The starting design is a 68-residue minibinder that lays two helices against its target, the lactose/cellobiose-specific IIA subunit of a PTS system from Eubacteriales.

Starting design: DDDDDDDDRRRLSILLPQLSQALSKIEEAEAEDNGSGDSQEKISQLIALAIILARNIAHAIFNIAASQ

Target: MSNVENINLASMNMILSAGNARELYNQSMDCVENGDFTEGERLLARAEQEITEAHKLQTRLLQEAIEEEHPTITVLMVHAQDTIMAVDSEIRLIRRLQKLYRNLACGKEEEG

Computed backbone of the complex, before any changes:
Amino acid sequence: MSNVENINLASMNMILSAGNARELYNQSMDCVENGDFTEGERLLARAEQEITEAHKLQTRLLQEAIEEEHPTITVLMVHAQDTIMAVDSEIRLIRRLQKLYRNLACGKEEEG
Amino acid sequence: DDDDDDDDRRRLSILLPQLSQALSKIEEAEAEDNGSGDSQEKISQLIALAIILARNIAHAIFNIAASQ
Repeated sequence: MSNVENINLASMNMILSAGNARELYNQSMDCVENGDFTEGERLLARAEQEITEAHKLQTRLLQEAIEEEHPTITVLMVHAQDTIMAVDSEIRLIRRLQKLYRNLACGKEEEG
Repeated sequence: DDDDDDDDRRRLSILLPQLSQALSKIEEAEAEDNGSGDSQEKISQLIALAIILARNIAHAIFNIAASQ
């Protein structure tokens, strides 16, 4: 398999992980909206794990490119990076949104 | 209350040395540059790599700043 094919295969796996994370956080929102906060938190944590694994894969891919005599950057690799960064930011906002939703859905919660 | 920041800082601890390495390779490639197409293509790809690394670093820094 050529170096470009290896880069694009890894990039596709990163994009798939980001897509899985999106599906998980949407399922998490459905659970929270139905009052199942325990399952909602479990699903959101899994979404975060998918993004963490995508970041690890990207870091490895970048290290391999640095070590090549003639490194190659592909359009799909750039797209994978953009996708991971976008989904990472979406998940951080979703966590904030769920916190707000829990406060509004339950009224004022006592602190502590 | 800085748990998310720990992950972003961990990523920076990996990304920053990677950028430094890419920048060093650019300097080496520029010093060896003889104006050939092969030399220019290598330099162009290293710059693209450095840009990708810089974008990841900026994203991690932004996340840390936003959580402060």

All structures and binding changes here are computed from each variant's predicted interface, not measured. Residues are the binder's unless marked as the target's.

Helix 1 runs along target His55, Thr59, Gln63 and Ile66, with Asp8 forming a salt bridge to target Arg92. Helix 2 covers a hydrophobic patch around target Leu62, Ile66 and the loop residue Ile73, then continues past target Asp82 and Met85. Each variant is built on the best design so far, called the template.

Q: What does p.Ala48Leu do to affinity for the target?

A: It raises predicted affinity. Ala48, on helix 2, already rests against target Ile73, and leucine keeps that partner. The longer side chain probably buries more of this hydrophobic loop residue. Leu48 joins the template.

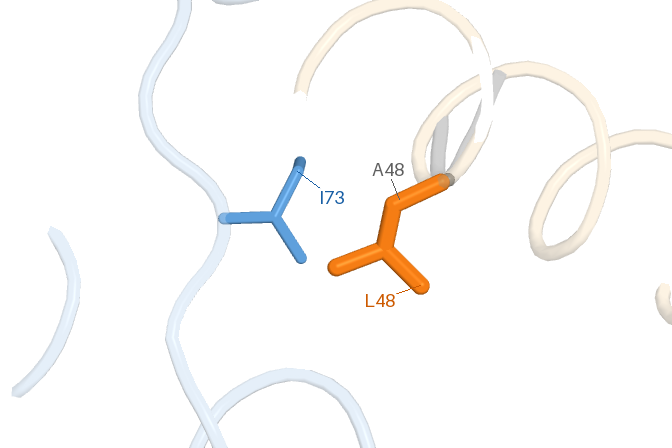
Position 48 in p.Ala48Leu, with the old side chain gray, the new one orange and target Ile73 blue. In every panel, a dashed line is a polar contact in that particular model; the description keeps to bonds found in a majority of the models.

Q: What is the net effect on binding of p.Ile14Trp?

A: A predicted net loss. Ile14, on helix 1, sits against target Thr59, whereas the tryptophan variant cannot be placed reliably. The indole may be too bulky here, though there are no dependable contacts to confirm that. Ile14 stays.

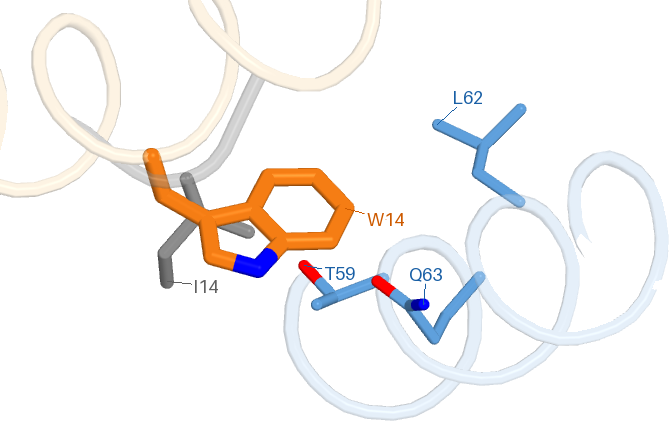
The p.Ile14Trp substitution beside target Thr59, Leu62 and Gln63.

Q: Does the p.His59Phe variant bind more tightly than the template?

A: Yes, it is predicted to. Both rings reach from helix 2 to target Met85 and Asp88, but nonpolar phenylalanine plausibly suits the methionine better. Elsewhere, Asn56 gains hydrogen bonds to target Gln58 and Gln81, while Arg11 loses a salt bridge to target Asp88. Phe59 is carried forward.

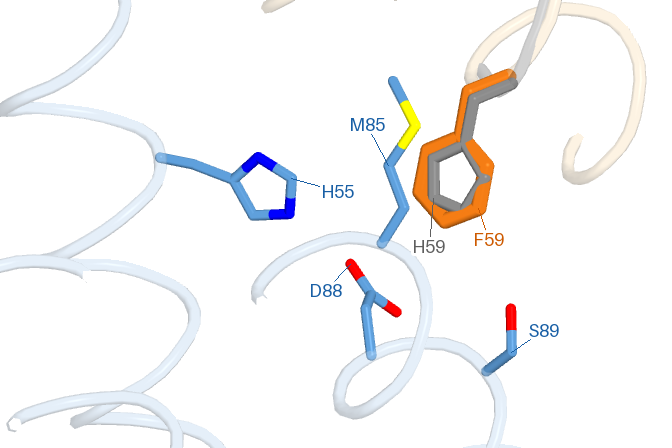
The p.His59Phe substitution among target His55, Met85, Asp88 and Ser89.

Q: Would combining p.Asp8Asn, p.Gln18Asn and p.Asn63Phe give a better binder?

A: No, a worse one is predicted. On helix 1, neutral Asn8 gives up the salt bridge to target Arg92, and the shorter Asn18 loses hydrogen bonds to target Gln63 and the target Thr59 backbone. On helix 2, Phe63 keeps contact with target Arg92 and adds target Asp88. The lost polar bonds may explain the decline, but no substitution is tested alone. None is kept.

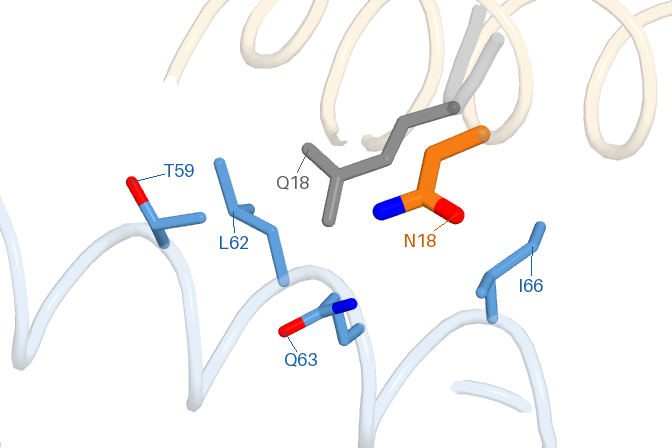
The p.Gln18Asn substitution near target Thr59, Gln63 and Ile66.

Q: What happens to binding with p.Arg11Leu and p.Phe59His?

A: Modelled binding gets weaker. Leu11, on helix 1, touches target His55 as arginine does. His59 adds a hydrogen bond to target Ser89, but Ile52 leaves target Leu62 and Arg55 loses its hydrogen bond to target Gln81. Undoing the earlier gain at position 59 is the likelier cause. The template is unchanged.

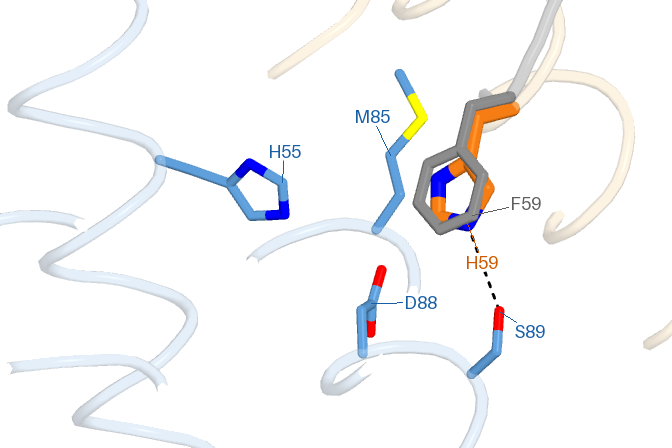
The p.Phe59His substitution with target Met85, Asp88 and Ser89.

Q: How does the p.Arg11Phe variant compare with the template?

A: It probably matches it in predicted binding. Phenylalanine keeps contact with target His55, extends to target Lys56 and Thr59, and removes a positive charge near target Arg92. These changes look helpful, so the contacts leave the tie unexplained. Arg11 stays.

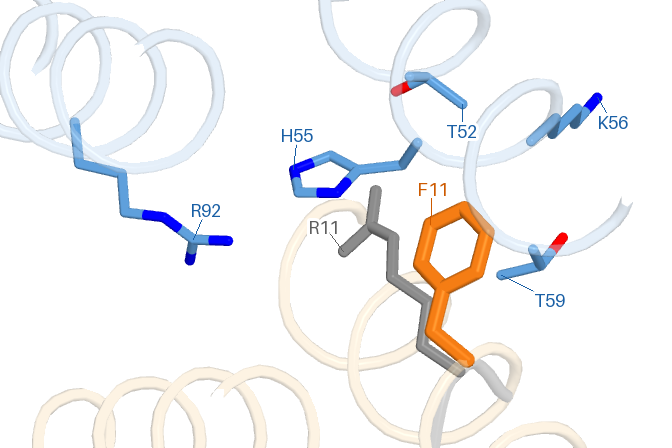
The p.Arg11Phe substitution with target His55, Lys56, Thr59 and Arg92.

Q: What do p.Gln18Ser, p.Leu48Ile and p.Phe59His together do to affinity?

A: They lower computed affinity. Serine appears too short to make glutamine's hydrogen bonds to target Thr59 and Gln63, and it only grazes target Ile66. Ile48 still meets target Ile73, and His59 gains a hydrogen bond to target Asp88. Losing Gln18 and Phe59 could both contribute, and the set is dropped.

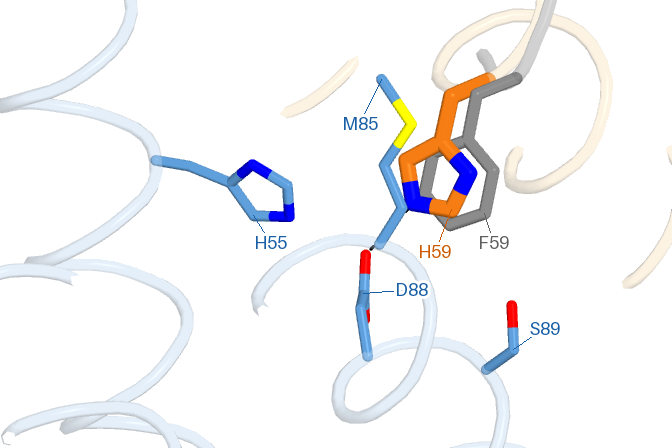
The p.Phe59His substitution beside target His55, Met85 and Asp88.

Q: What is the net effect of p.Asp4Thr with p.Leu53Ile?

A: A net gain in predicted binding. On helix 2, Ile53 keeps leucine's contact with target Leu62 and also reaches target Ile66, so its branching may fit the hydrophobic patch better. Position 4, on helix 1, only brushes target Arg92 with either side chain. The gain comes despite Ile52 leaving target Leu62 and Asn56 losing its hydrogen bond to target Gln81. The two effects cannot be separated, and both substitutions enter the template.

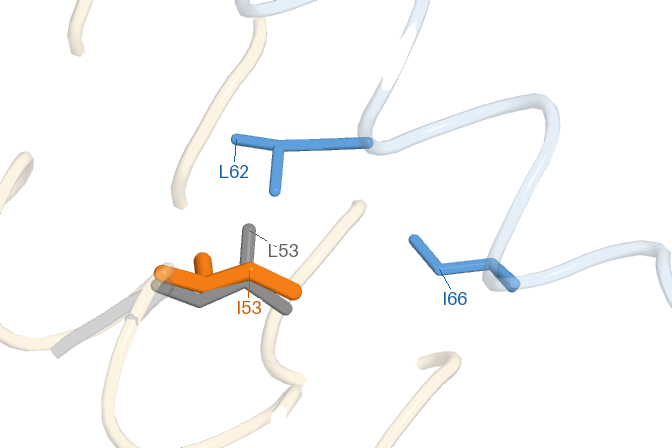
The p.Leu53Ile substitution with target Leu62 and Ile66.

Q: Does the p.Asp7Arg variant bind more tightly?

A: No, predicted binding is essentially unchanged. Asp7, on helix 1, has no lasting partner, while arginine lies against target Thr52 and hydrogen-bonds to it. Asn56 meanwhile loses its hydrogen bond to target Gln58, which may cancel the benefit. The template keeps Asp7.

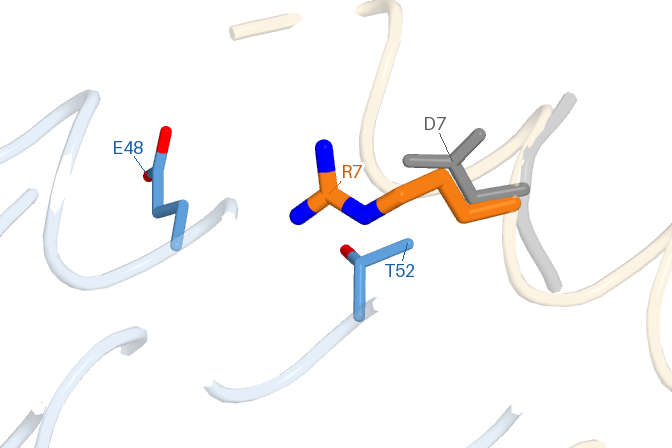
The p.Asp7Arg substitution near target Glu48 and Thr52.

Q: Would p.Lys25Met, p.Leu46His and p.Leu48Phe make a better binder?

A: No, the prediction is a worse binder. Met25, on helix 1, cannot replace lysine's hydrogen bonds to the backbone of target Ile66 and Glu68. On helix 2, His46 stays against target Pro71 and bonds to the target Glu69 backbone, while Phe48 adds contact with target Val78. However, Lys42 and Gln45 lose their bonds to the target's loop backbone. A looser hold on that loop may outweigh the additions, and none is kept.

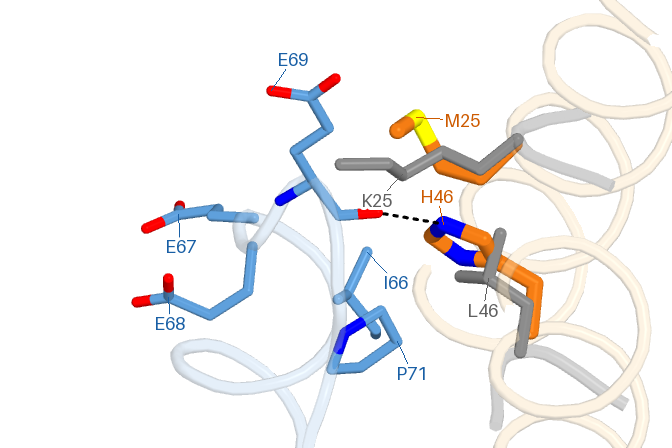
The p.Lys25Met and p.Leu46His substitutions along target Ile66, Glu68, Glu69 and Pro71.

Q: What happens to binding with p.Arg11His?

A: It is expected to weaken. Histidine still touches target His55 and avoids arginine's like-charge encounter with target Arg92, and Asn56 gains contact with target Met85. Nothing in these contacts accounts for the loss. Arg11 remains.

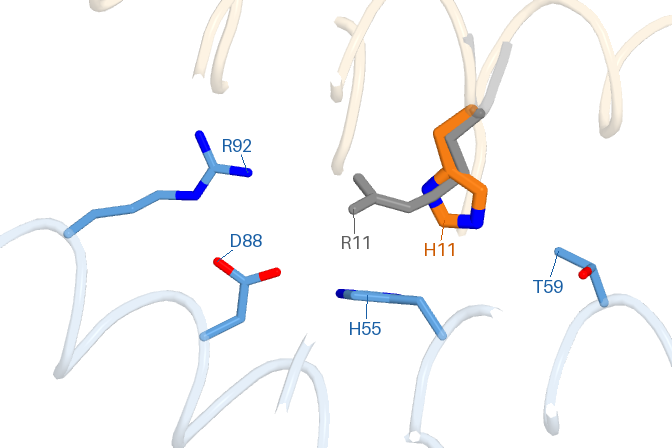
The p.Arg11His substitution with target His55, Thr59, Asp88 and Arg92.

Q: How does p.Leu49Ile with p.Ile53Met compare with the template?

A: In the prediction, it probably performs as well. Ile49, on helix 2, keeps target Ala65, Ile66 and Ile73 covered and adds target Pro71, while Met53 still spans target Leu62 and Ile66. Other contacts shift both ways: Lys42 and Gln45 reach target Pro71, but Ile14 leaves target Thr59 and Lys25 loses its bond to target Ile66. The patch seems to tolerate this hydrophobic pair, which is not adopted.

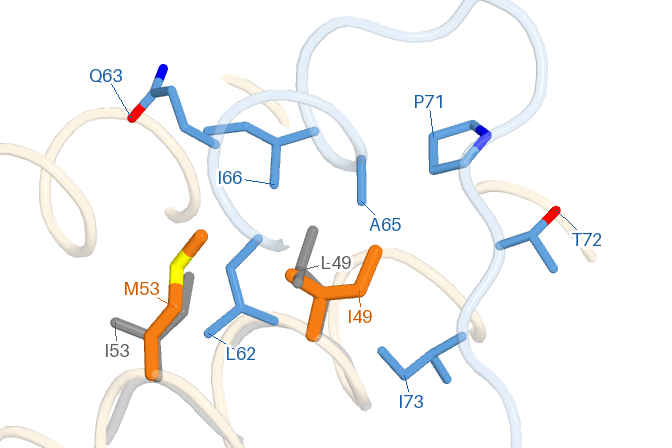
The p.Leu49Ile and p.Ile53Met substitutions with target Leu62, Ile66, Pro71 and Ile73.

Q: What do p.Ile14Ala and p.Phe59Met do to affinity?

A: They lower predicted affinity sharply. The small Ala14 all but loses touch with target Thr59. Met59 still meets target Met85 and Asp88, but offers a flexible chain in place of a flat ring. Either substitution could cost buried surface, and new contacts from Ile52 to target Leu62 and Gln81 evidently do not compensate. Both are discarded.

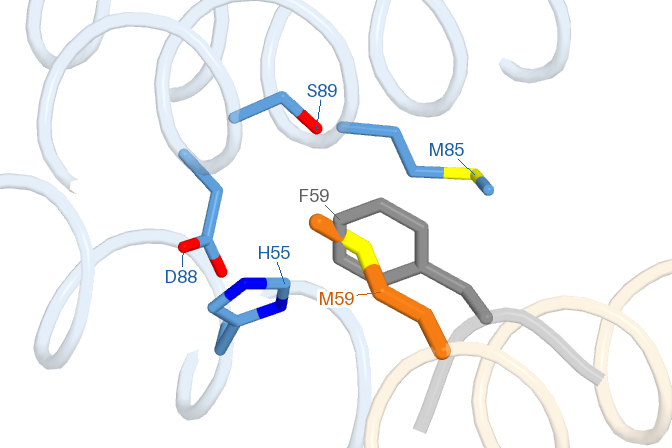
The p.Phe59Met substitution among target His55, Met85, Asp88 and Ser89.

Q: What is the net effect of p.Asp38Glu?

A: No net effect is predicted. Asp38, on helix 2, makes no consistent contact, and the longer glutamate only skims target His70. The position probably lies too far out for so mild a change to matter. Asp38 stays.

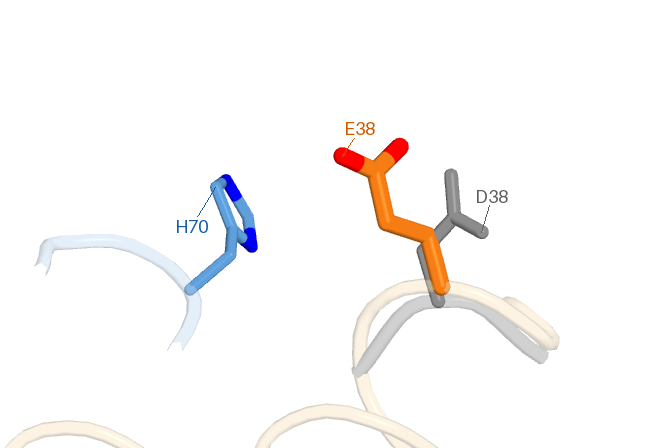
The p.Asp38Glu substitution near target His70.

Q: Does a variant with p.Asp7Arg, p.Arg11Leu and p.Leu15Phe bind more tightly?

A: Yes, its modelled binding is tighter. Arg7 again hydrogen-bonds to target Thr52, but now also lies against target His55 and forms a salt bridge with target Asp88, despite the nearby positive charge of target Arg92. Leu11 keeps contact with target His55, and Phe15, also on helix 1, extends leucine's contact with target Thr59 to target Leu62.

Since Arg7 alone makes no difference, removing Arg11 may give it access to target Asp88, although Phe15 could also supply the gain. All three enter the template.

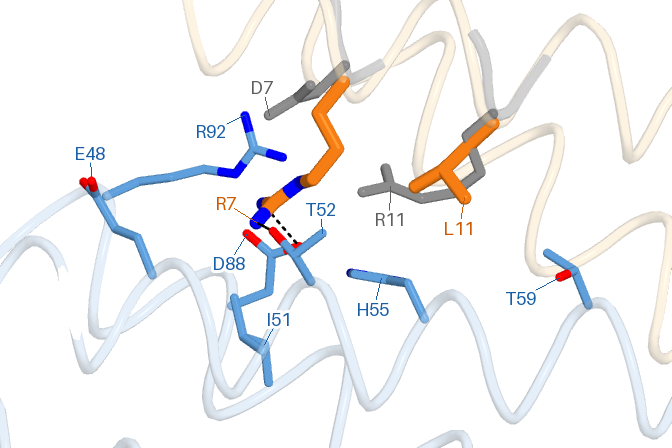
The p.Asp7Arg and p.Arg11Leu substitutions with target Thr52, His55, Asp88 and Arg92.

Q: Would p.Asp38Glu give a better binder on this new template?

A: No, an equivalent one is predicted. Neither aspartate nor glutamate holds a contact with the target here, again suggesting a peripheral position. The template keeps Asp38.

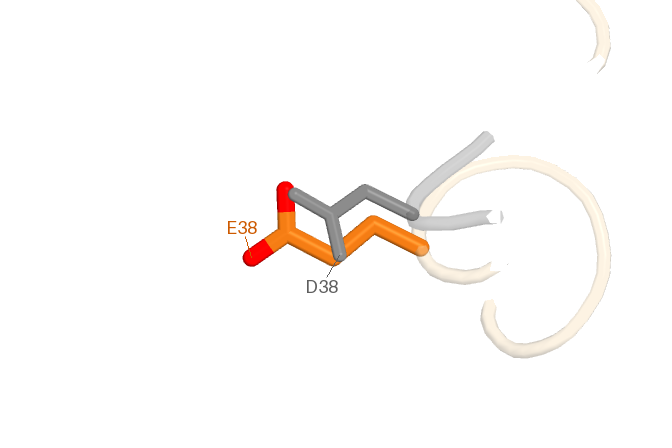
The p.Asp38Glu substitution, with no target residue close enough to draw.

Q: What happens to binding with p.Asp8Glu?

A: Computed binding gets weaker. Glutamate preserves the salt bridge to target Arg92, but its extra methylene brings the negative charge close to target Asp88. The shorter aspartate probably gets the attraction with less repulsion, and it is retained.

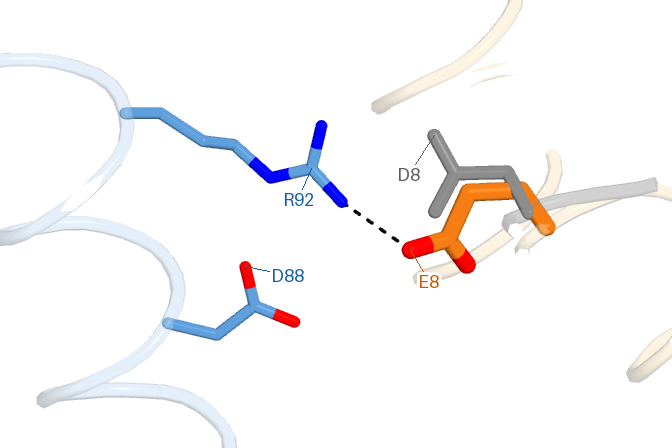
The p.Asp8Glu substitution beside target Asp88 and Arg92.

Q: How does p.Arg7His with p.Ile52His compare with the template?

A: It probably falls far short in predicted binding. The variant has no reliable placement on the target, so its contacts are unknown. Shorter, mostly neutral histidine is unlikely to reproduce the bonds from Arg7 to target Thr52 and Asp88. On helix 2, it puts a polar ring where Ile52 meets hydrophobic target Ile73. Either could be responsible, and neither is kept.

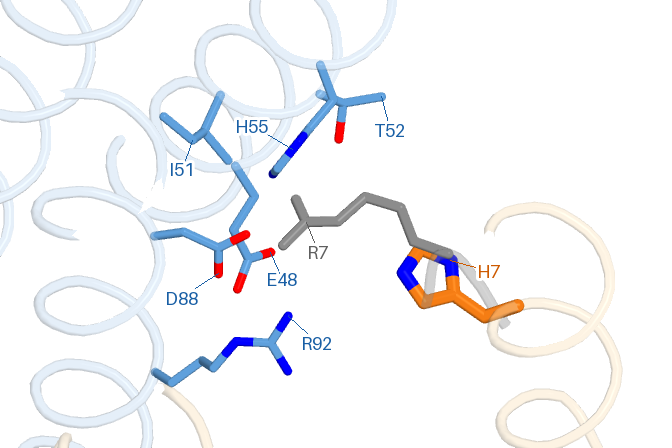
The p.Arg7His substitution, laid onto the earlier design's pose, with target Thr52, His55, Asp88 and Arg92.

The best design overall carries p.Asp4Thr, p.Asp7Arg, p.Arg11Leu, p.Leu15Phe, p.Ala48Leu, p.Leu53Ile and p.His59Phe. It is predicted to bind far better than the starting design, with a confidently modelled interface.

Final design: DDDTDDRDRRLLSIFLPQLSQALSKIEEAEAEDNGSGDSQEKISQLILLAIIIARNIAFAIFNIAASQ

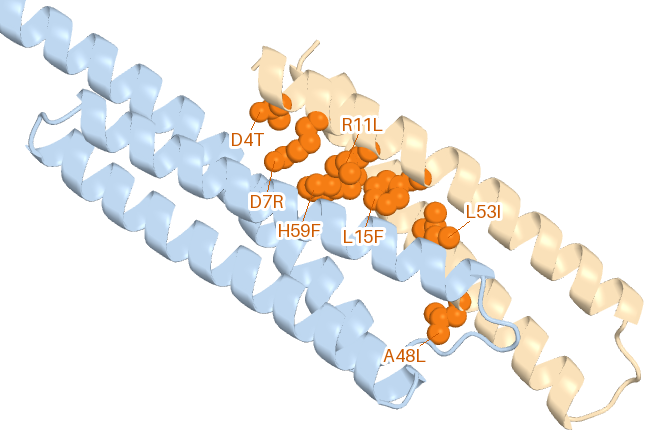
The final complex, with the target pale blue, the binder pale orange and side chains that differ from the start as orange spheres.

Against this target, the predictions favor a hydrophobic face on helix 2: Leu48, Leu49, Ile52 and Ile53 over target Leu62, Ile66 and Ile73, and Phe59 against target Met85. Leu48 and Phe59 have the clearest support, since each helps on its own. On helix 1, they favor a medium-sized hydrophobic residue at position 14 and the combination of Arg7, Leu11 and Phe15.

Around this core, they favor polar side chains of suitable reach: a short acid at position 8 for target Arg92, glutamine at 18 for target Thr59 and Gln63, and the donors Lys25, Lys42 and Gln45 for the backbone in and beside the target's loop.

They argue against glutamate at 8, histidine at 11 or 59, and tryptophan at 14. Less directly, because the evidence comes from combined substitutions, they also discourage shortening Ile14 or Gln18, placing methionine at 25 or 59, and placing histidine at 7 or 52.